Designing a minibinder against a Lactobacillales dihydrofolate reductase

An arginine on a loop of the target stands out at this site, its long, positively charged side chain lying between two helices of the binder. The target is dihydrofolate reductase from Lactobacillales, the enzyme that reduces dihydrofolate to tetrahydrofolate, and the binder is a 68-residue helical miniprotein. All structures here were generated by a model and all outcomes computed from them, with nothing measured.

Target sequence: MLIYIWAQDERGLVGKDGTLPWRLPNDLKFFKEVTMGQTILMGRKTFEGMGSRLLPGRQTIILTTSSDYIVPGAEVVTNIEEIVEDSRHEDIYVCGGAQVYNLLKNHVELLYCTRIHASFEGDSYFPTEFPWHDFIKVKSLEGEIDEKNLYPHTFEIYERKEGSYDHLA

Starting binder: FGELIRELRRAIRNAKSAQERANVQGMLDDLLEIIRDFRENGGSLEDYAQFVEDVDDKELELLVQLMH

That arginine is the target's Arg23. In the starting model it formed salt bridges with binder Asp30, on the second helix, and Glu61, on the third. The third helix also laid Leu60, Leu63, Val64, Leu66 and Met67 against a largely hydrophobic surface that included target Leu28, Phe31, Met50 and Leu55, while binder Gln65 and His68 met the target loop around Thr19 and Leu20. Each mutant was made from the best design so far and compared with it.

1. The first mutant combined Lys16 to Ala, Asn23 to Met, Leu60 to Met and Leu66 to Glu, and it came out far behind in the prediction. Binder Lys16, in a loop, had rested against target Asp17, and Asn23, on the second helix, against target Arg23. On the third helix, Leu60 had touched target Leu28, Lys32, Leu55 and Arg58, and Leu66 had touched target Met50. The mutant could not be placed reliably, so its contacts are unknown. A carboxylate beside Met50 is a plausible liability, but any of the substitutions could have contributed. The starting design was kept.

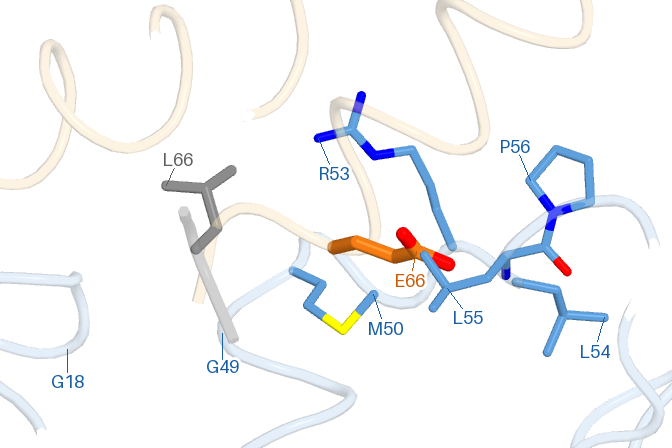
Leu66 to Glu, laid onto the earlier design's pose near target Gly49, Met50 and Arg53, with the old side chain gray, the new one orange and target residues blue. The close-ups each come from a single predicted structure, whose polar contacts are dashed; only those that persist from model to model count as bonds in the text.

2. Changing Leu63 to Gln alone gave a poorer predicted binder. This leucine on the binder's third helix had lain against target Arg53 and Leu55, and without it the model settled on no dependable pose. Glutamine is of similar size but ends in a polar amide, which probably suits Leu55 and the aliphatic stem of Arg53 less well. Leu63 stayed.

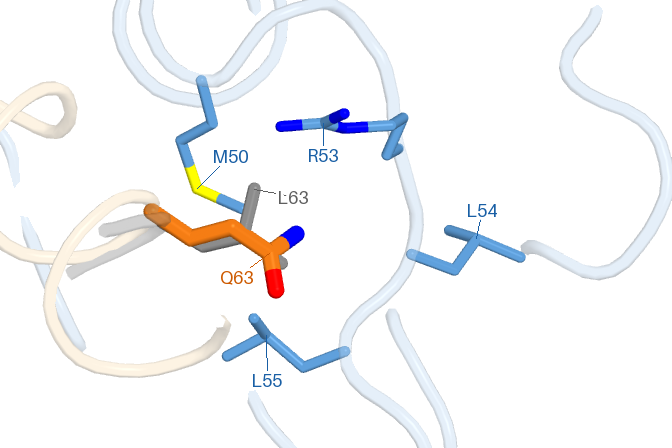
Leu63 to Gln, with target Met50, Arg53, Leu54 and Leu55.

3. With Glu7 to Asp, Ala49 to Glu, Gln65 to Tyr and Leu66 to Gly together, computed binding was essentially unchanged. Asp7, on the binder's first helix, kept the salt bridge to target Arg53, and position 49, on the third, made no lasting contact before or after. Tyr65 gave up the glutamine's side-chain hydrogen bonds to the target backbone but lay against target Thr19 and Leu20. Gly66 only grazed the surface around target Met50, and binder Met67 lost touch with target Cys95. A gain at 65 may have offset a loss at 66, though this mutant could not show that. Nothing was carried forward.

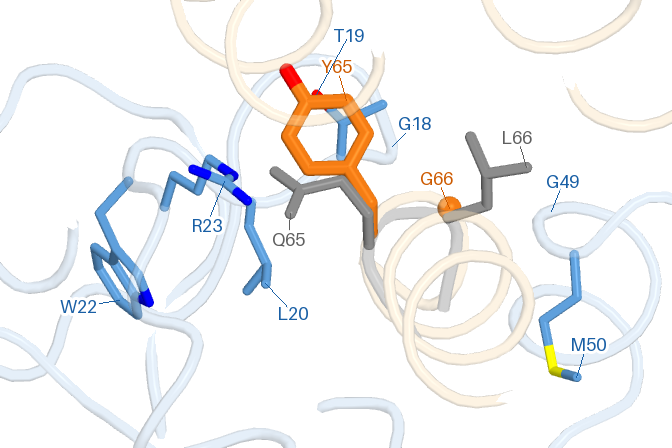
Gln65 to Tyr and Leu66 to Gly, with target Thr19, Leu20, Trp22 and Met50.

4. Computed binding went up with the single substitution Gln65 to Phe. The glutamine, near the end of the binder's third helix, had touched target Leu20 and hydrogen-bonded to the backbone of Leu20 and Trp22. Phenylalanine lost those side-chain bonds, kept the main-chain bond to Leu20 and covered both Thr19 and Leu20. The likely lesson is that burying this stretch of target loop under a ring was worth more than the amide's hydrogen bonds. The gain came even though binder Met67 drew away from target Cys95 and binder Glu20 came close to the like-charged target Asp17. This became the best design so far.

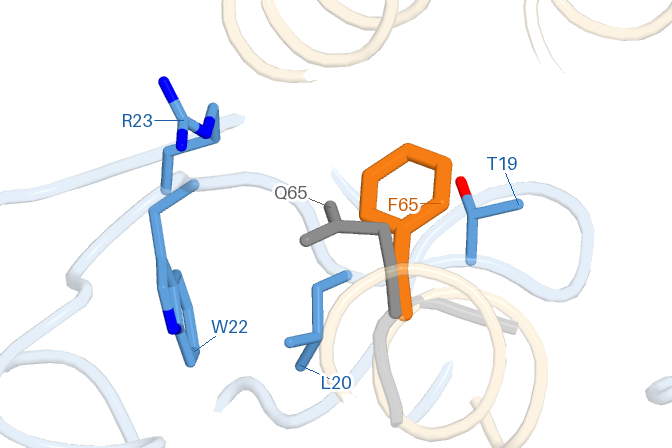
Gln65 to Phe, with target Thr19, Leu20, Trp22 and Arg23.

5. Glu61 to Arg sent computed binding sharply down. The binder's glutamate had paired with target Arg23 while resting on target Leu28, and the mutant had no trustworthy pose. Reversing the charge would both remove the salt bridge and set one guanidinium against another, a reasonable explanation for the loss. Glu61 was retained.

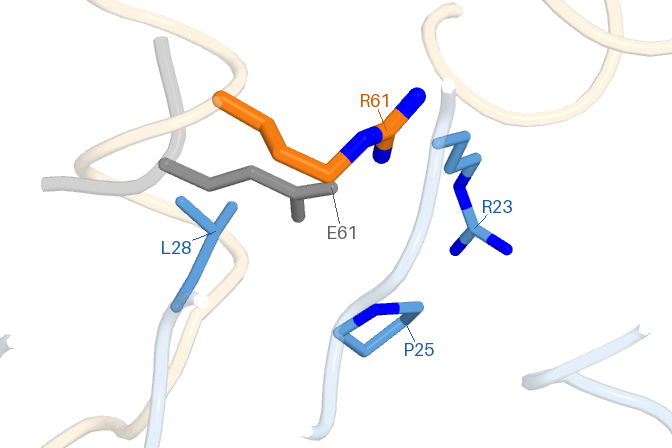
Glu61 to Arg, with target Arg23, Pro25 and Leu28.

6. The mutant carrying Glu20 to Lys, on the binder's second helix, fell behind in the prediction. The glutamate had sat near target Asp17, so on charge alone a lysine might have looked attractive. But Lys20 lay against target Thr19 and formed no salt bridge, and the neighbouring binder Lys16 lost its contact with Asp17. That lost contact may have outweighed any relief of repulsion. The substitution was dropped.

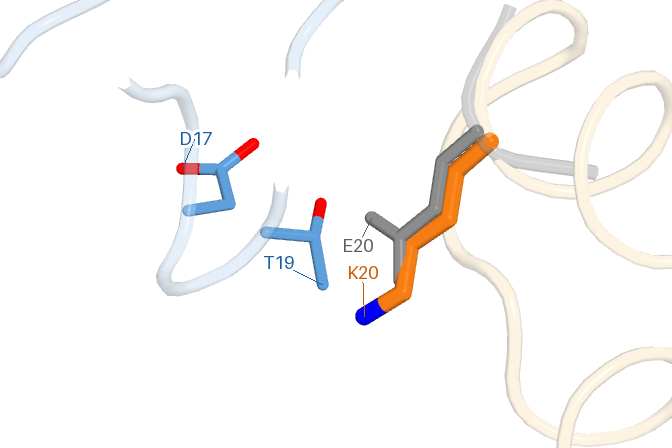
Glu20 to Lys, with target Asp17 and Thr19.

7. Glu53 to Asn, Leu60 to Arg, Glu61 to Asp and Met67 to Ile, all on the third helix, made a much poorer predicted binder. Binder Glu53 had formed a salt bridge with target Lys32, Leu60 had touched target Leu28 and Lys32, Glu61 had held target Arg23, and Met67 had lain on target Thr46 and Met50. No reliable pose remained. An arginine next to Lys32, a shorter acid at 61 and a branched side chain at 67 are all suspects, and their effects cannot be separated. None was kept.

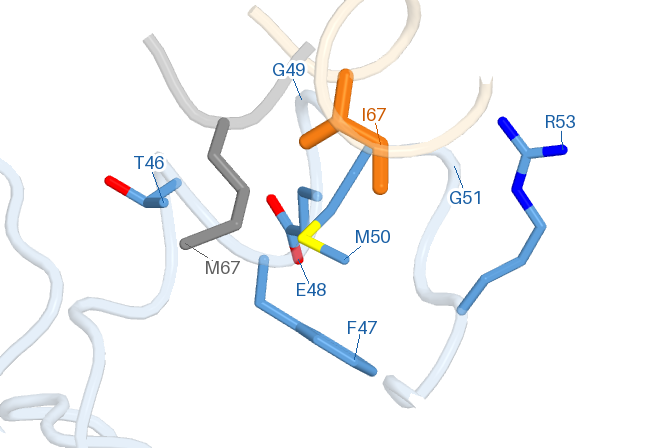
Met67 to Ile, laid onto the earlier design's pose, with target Thr46, Gly49 and Met50.

8. Glu61 to Gln, by itself, finished far behind in the prediction. Gln61 still rested on target Leu28, but the salt bridge to target Arg23 was gone. Added contacts from binder Asp30 to target Lys148 and from binder Leu60 to target Leu55 did not make up for it. Because glutamine has nearly the shape of glutamate, this is good evidence that the negative charge itself mattered. Glu61 stayed in place.

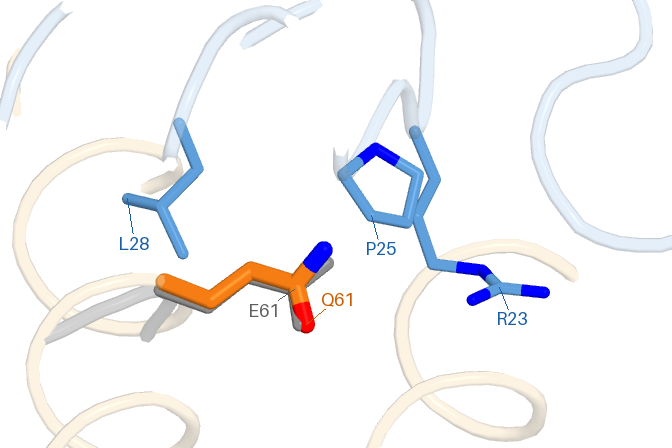
Glu61 to Gln, with target Arg23, Pro25 and Leu28.

9. Computed binding dropped steeply with Asn23 to Trp, Leu60 to Val, Phe65 to Ser and Met67 to Val. Binder Asn23 had hydrogen-bonded to the backbone of target Pro21 and leaned on target Arg23. The other substitutions all shortened side chains that had covered the target, at Leu28 and Lys32, at Thr19 and Leu20, and at Thr46 and Met50 respectively. The model could not position the mutant with confidence, perhaps because so much nonpolar surface went at once. It was set aside.

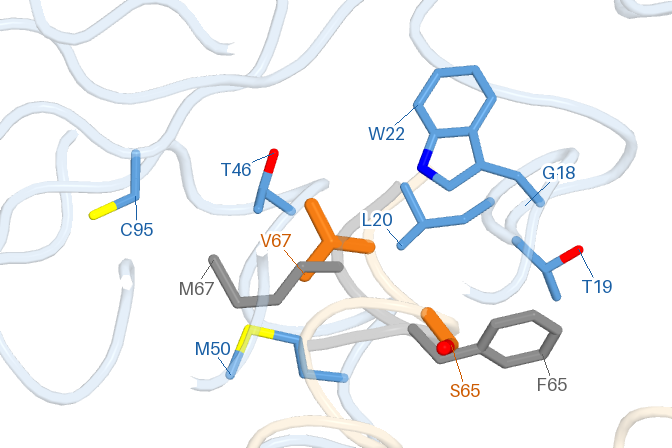
Met67 to Val and Phe65 to Ser, with target Thr19, Leu20, Thr46, Met50 and Cys95.

10. Glu7 to Asp, Leu45 to Glu and Leu66 to Met together produced a better predicted binder. Binder Asp7 preserved the salt bridge to target Arg53, position 45 on the third helix stayed clear of the target, and Met66 touched target Met50 as the leucine had. The new contact was between the binder's terminal His68 and target Val14. A flexible methionine may have let the end of the helix settle, but the contacts explain little and do not single out any substitution. All three went into the best design so far.

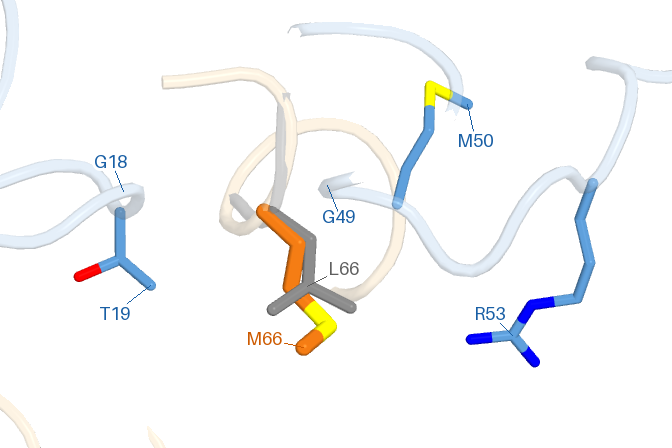
Leu66 to Met, with target Gly18, Thr19, Gly49 and Met50.

11. Gly43 to Ser left the prediction about level. This position lies in the loop between the binder's second and third helices, and neither residue made a persistent contact with the target, so there was little for the interface to gain or lose. The glycine was kept.

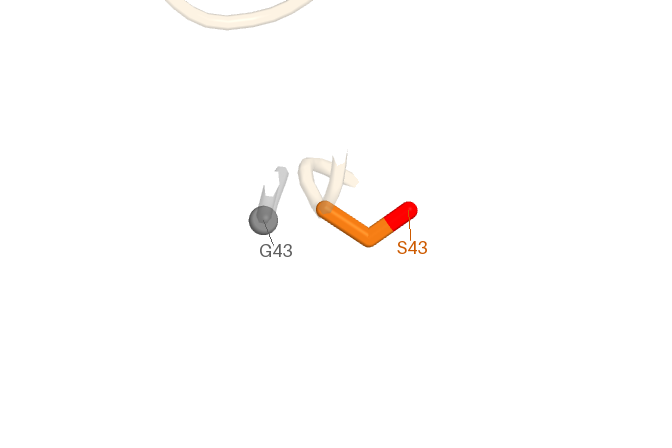
Gly43 to Ser, with no target residue near enough to be drawn.

12. Replacing Glu61 with Tyr gave a far poorer predicted binder. The salt bridge to target Arg23 and the contact with target Leu28 gave way to a complex with no dependable pose. An aromatic ring can stack on an arginine, but here it apparently could not stand in for the carboxylate, in line with the arginine and glutamine results. The mutant was discarded.

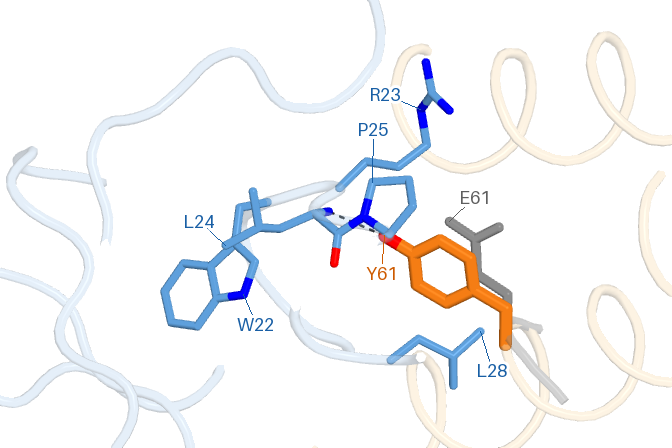
Glu61 to Tyr, with target Trp22, Arg23, Pro25 and Leu28.

13. A mutant with Phe1 to Pro, Glu20 to Gln, Asp30 to Ser and Lys58 to Ile came out ahead in the prediction. The binder's first residue was away from the interface in both forms. Gln20 exchanged the like-charge approach to target Asp17 for a hydrogen bond to target Thr19. Ser30 replaced a salt bridge to target Arg23 with a hydrogen bond, and Ile58, which made no lasting contact, removed a positive charge from beside that arginine on the third helix. Binder Glu33 also gained a salt bridge to target Lys148. Relief of like-charge pairs may have helped, though the credit belongs to the set, which was carried forward whole.

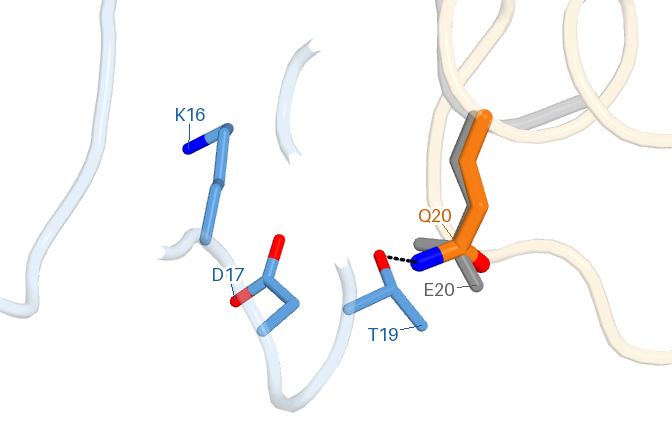
Glu20 to Gln, with target Lys16, Asp17 and Thr19.

14. Asn23 to Trp, Glu33 to Trp and Met66 to Pro lowered computed binding greatly. Binder Trp23 still touched target Trp22 and Arg23 but lacked the asparagine's hydrogen bond to the backbone of target Pro21. Trp33, on the second helix, lost the salt bridge to target Lys148, and Pro66 lay against target Thr19 instead of Met50. The whole binder shifted, and its Asp7, Lys16 and Gln20 parted from target Arg53, Asp17 and Thr19 respectively. Proline may have distorted the helix, or a bulky indole may have displaced the binder. None of these was adopted.

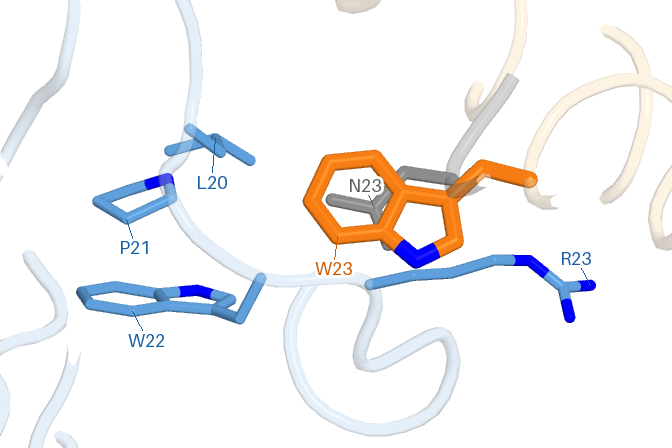
Asn23 to Trp, with target Leu20, Pro21, Trp22 and Arg23.

15. Met67 to His, on its own, put the design well behind in the prediction, by a large margin. In the best design so far, this methionine reached target Thr46, Met50 and Cys95, whereas histidine touched only Thr46 and Met50. Binder His68 gained a main-chain hydrogen bond to target Thr19, but binder Val64 left target Phe31, and Asp7 and Lys16 lost their target partners. A rigid, polar ring probably fits this mostly nonpolar recess badly enough to unsettle the rest of the interface. Met67 remained.

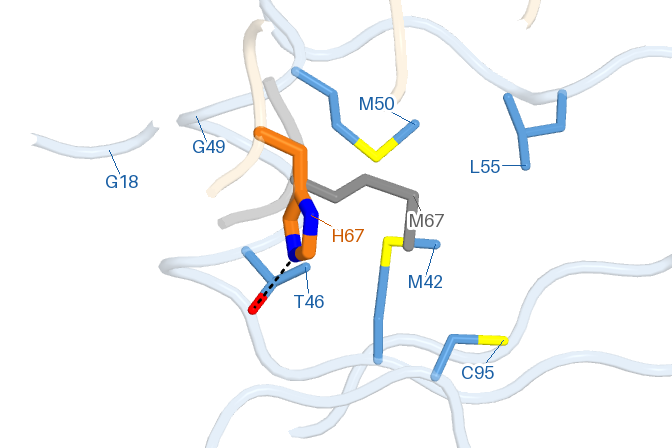
Met67 to His, with target Met42, Thr46, Met50 and Cys95.

16. Pairing Glu33 to Met with Met67 to Gln made a much poorer predicted binder. Binder Met33 offered nothing in place of the salt bridge to target Lys148. Gln67, like histidine, touched target Thr46 and Met50 but not Cys95. Packing loosened along the binder's third helix, with Leu63, Val64 and Met66 losing target Leu55, Phe31 and Met50 respectively. That pattern suggests the polar group at 67 was again poorly tolerated, although the lost salt bridge may share the blame. Neither substitution was kept.

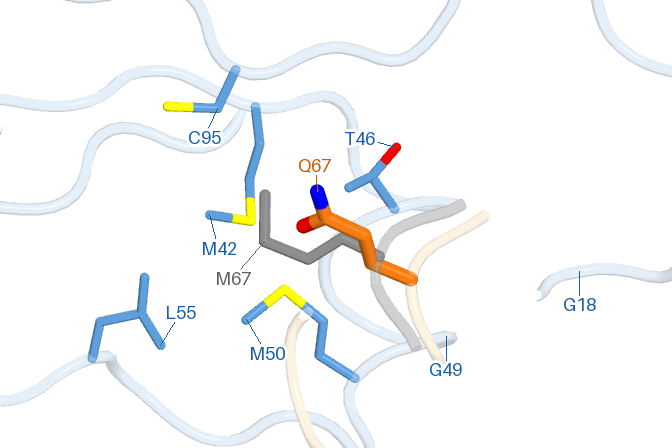
Met67 to Gln, with target Met42, Thr46, Met50 and Cys95.

17. Computed binding rose with Gln20 to Glu and Met66 to Phe. Binder Glu20 gave up the hydrogen bond to target Thr19, though it still touched that residue, and again sat near target Asp17. Phe66 kept the contact with target Met50 and also reached Thr19, spanning two sides of the site. The broader ring is the more obvious source of the gain, but the substitutions were not tested apart on this design. Both were kept.

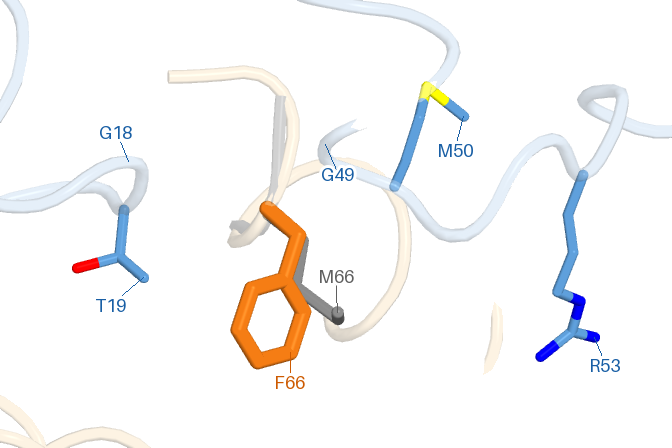
Met66 to Phe, with target Gly18, Thr19, Gly49 and Met50.

That last mutant was the best overall, a far better predicted binder than the starting design, with a confidently modelled interface. It differed from the start by Pro1, Asp7, Ser30, Glu45, Ile58, Phe65 and Phe66.

Final binder: PGELIRDLRRAIRNAKSAQERANVQGMLDSLLEIIRDFRENGGSEEDYAQFVEDVDDIELELLVFFMH

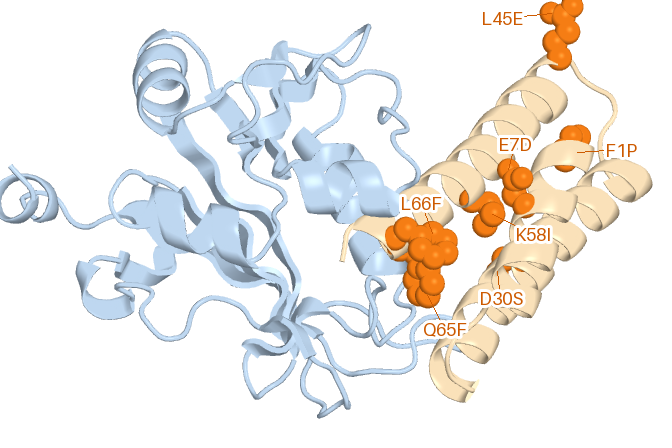
The whole final complex, with the target pale blue, the binder pale orange and the side chains that differ from the start as orange spheres.

For this target, the predictions favor a helix that brings a hydrophobic face to the site and a glutamate to target Arg23. The firmest evidence is for binder Glu61, for Met67 against target Thr46, Met50 and Cys95, for Leu63 against target Arg53 and Leu55, and for Phe65 over target Thr19 and Leu20, since each was tested by a single substitution. Binder Leu60 and Val64 complete the nonpolar face at target Leu28 and Phe31, and a large hydrophobic residue such as Phe seems to suit position 66. Around this core, the final model paired binder Glu33 with target Lys148, Glu53 and Asp57 with target Lys32, and Glu59 with target Arg53, while binder Asn23 and Ser30 hydrogen-bonded to the target's Pro21 backbone and Arg23 respectively. These outer contacts were never tested singly.

The predictions argue against removing or reversing the charge at binder position 61, putting polar side chains at 63 or 67, and placing lysine at 20 merely because a target acid is nearby. Proline at 66, tryptophan at 23 and replacements for Leu60 appeared only in combinations that fared badly, so they call for caution on weaker evidence.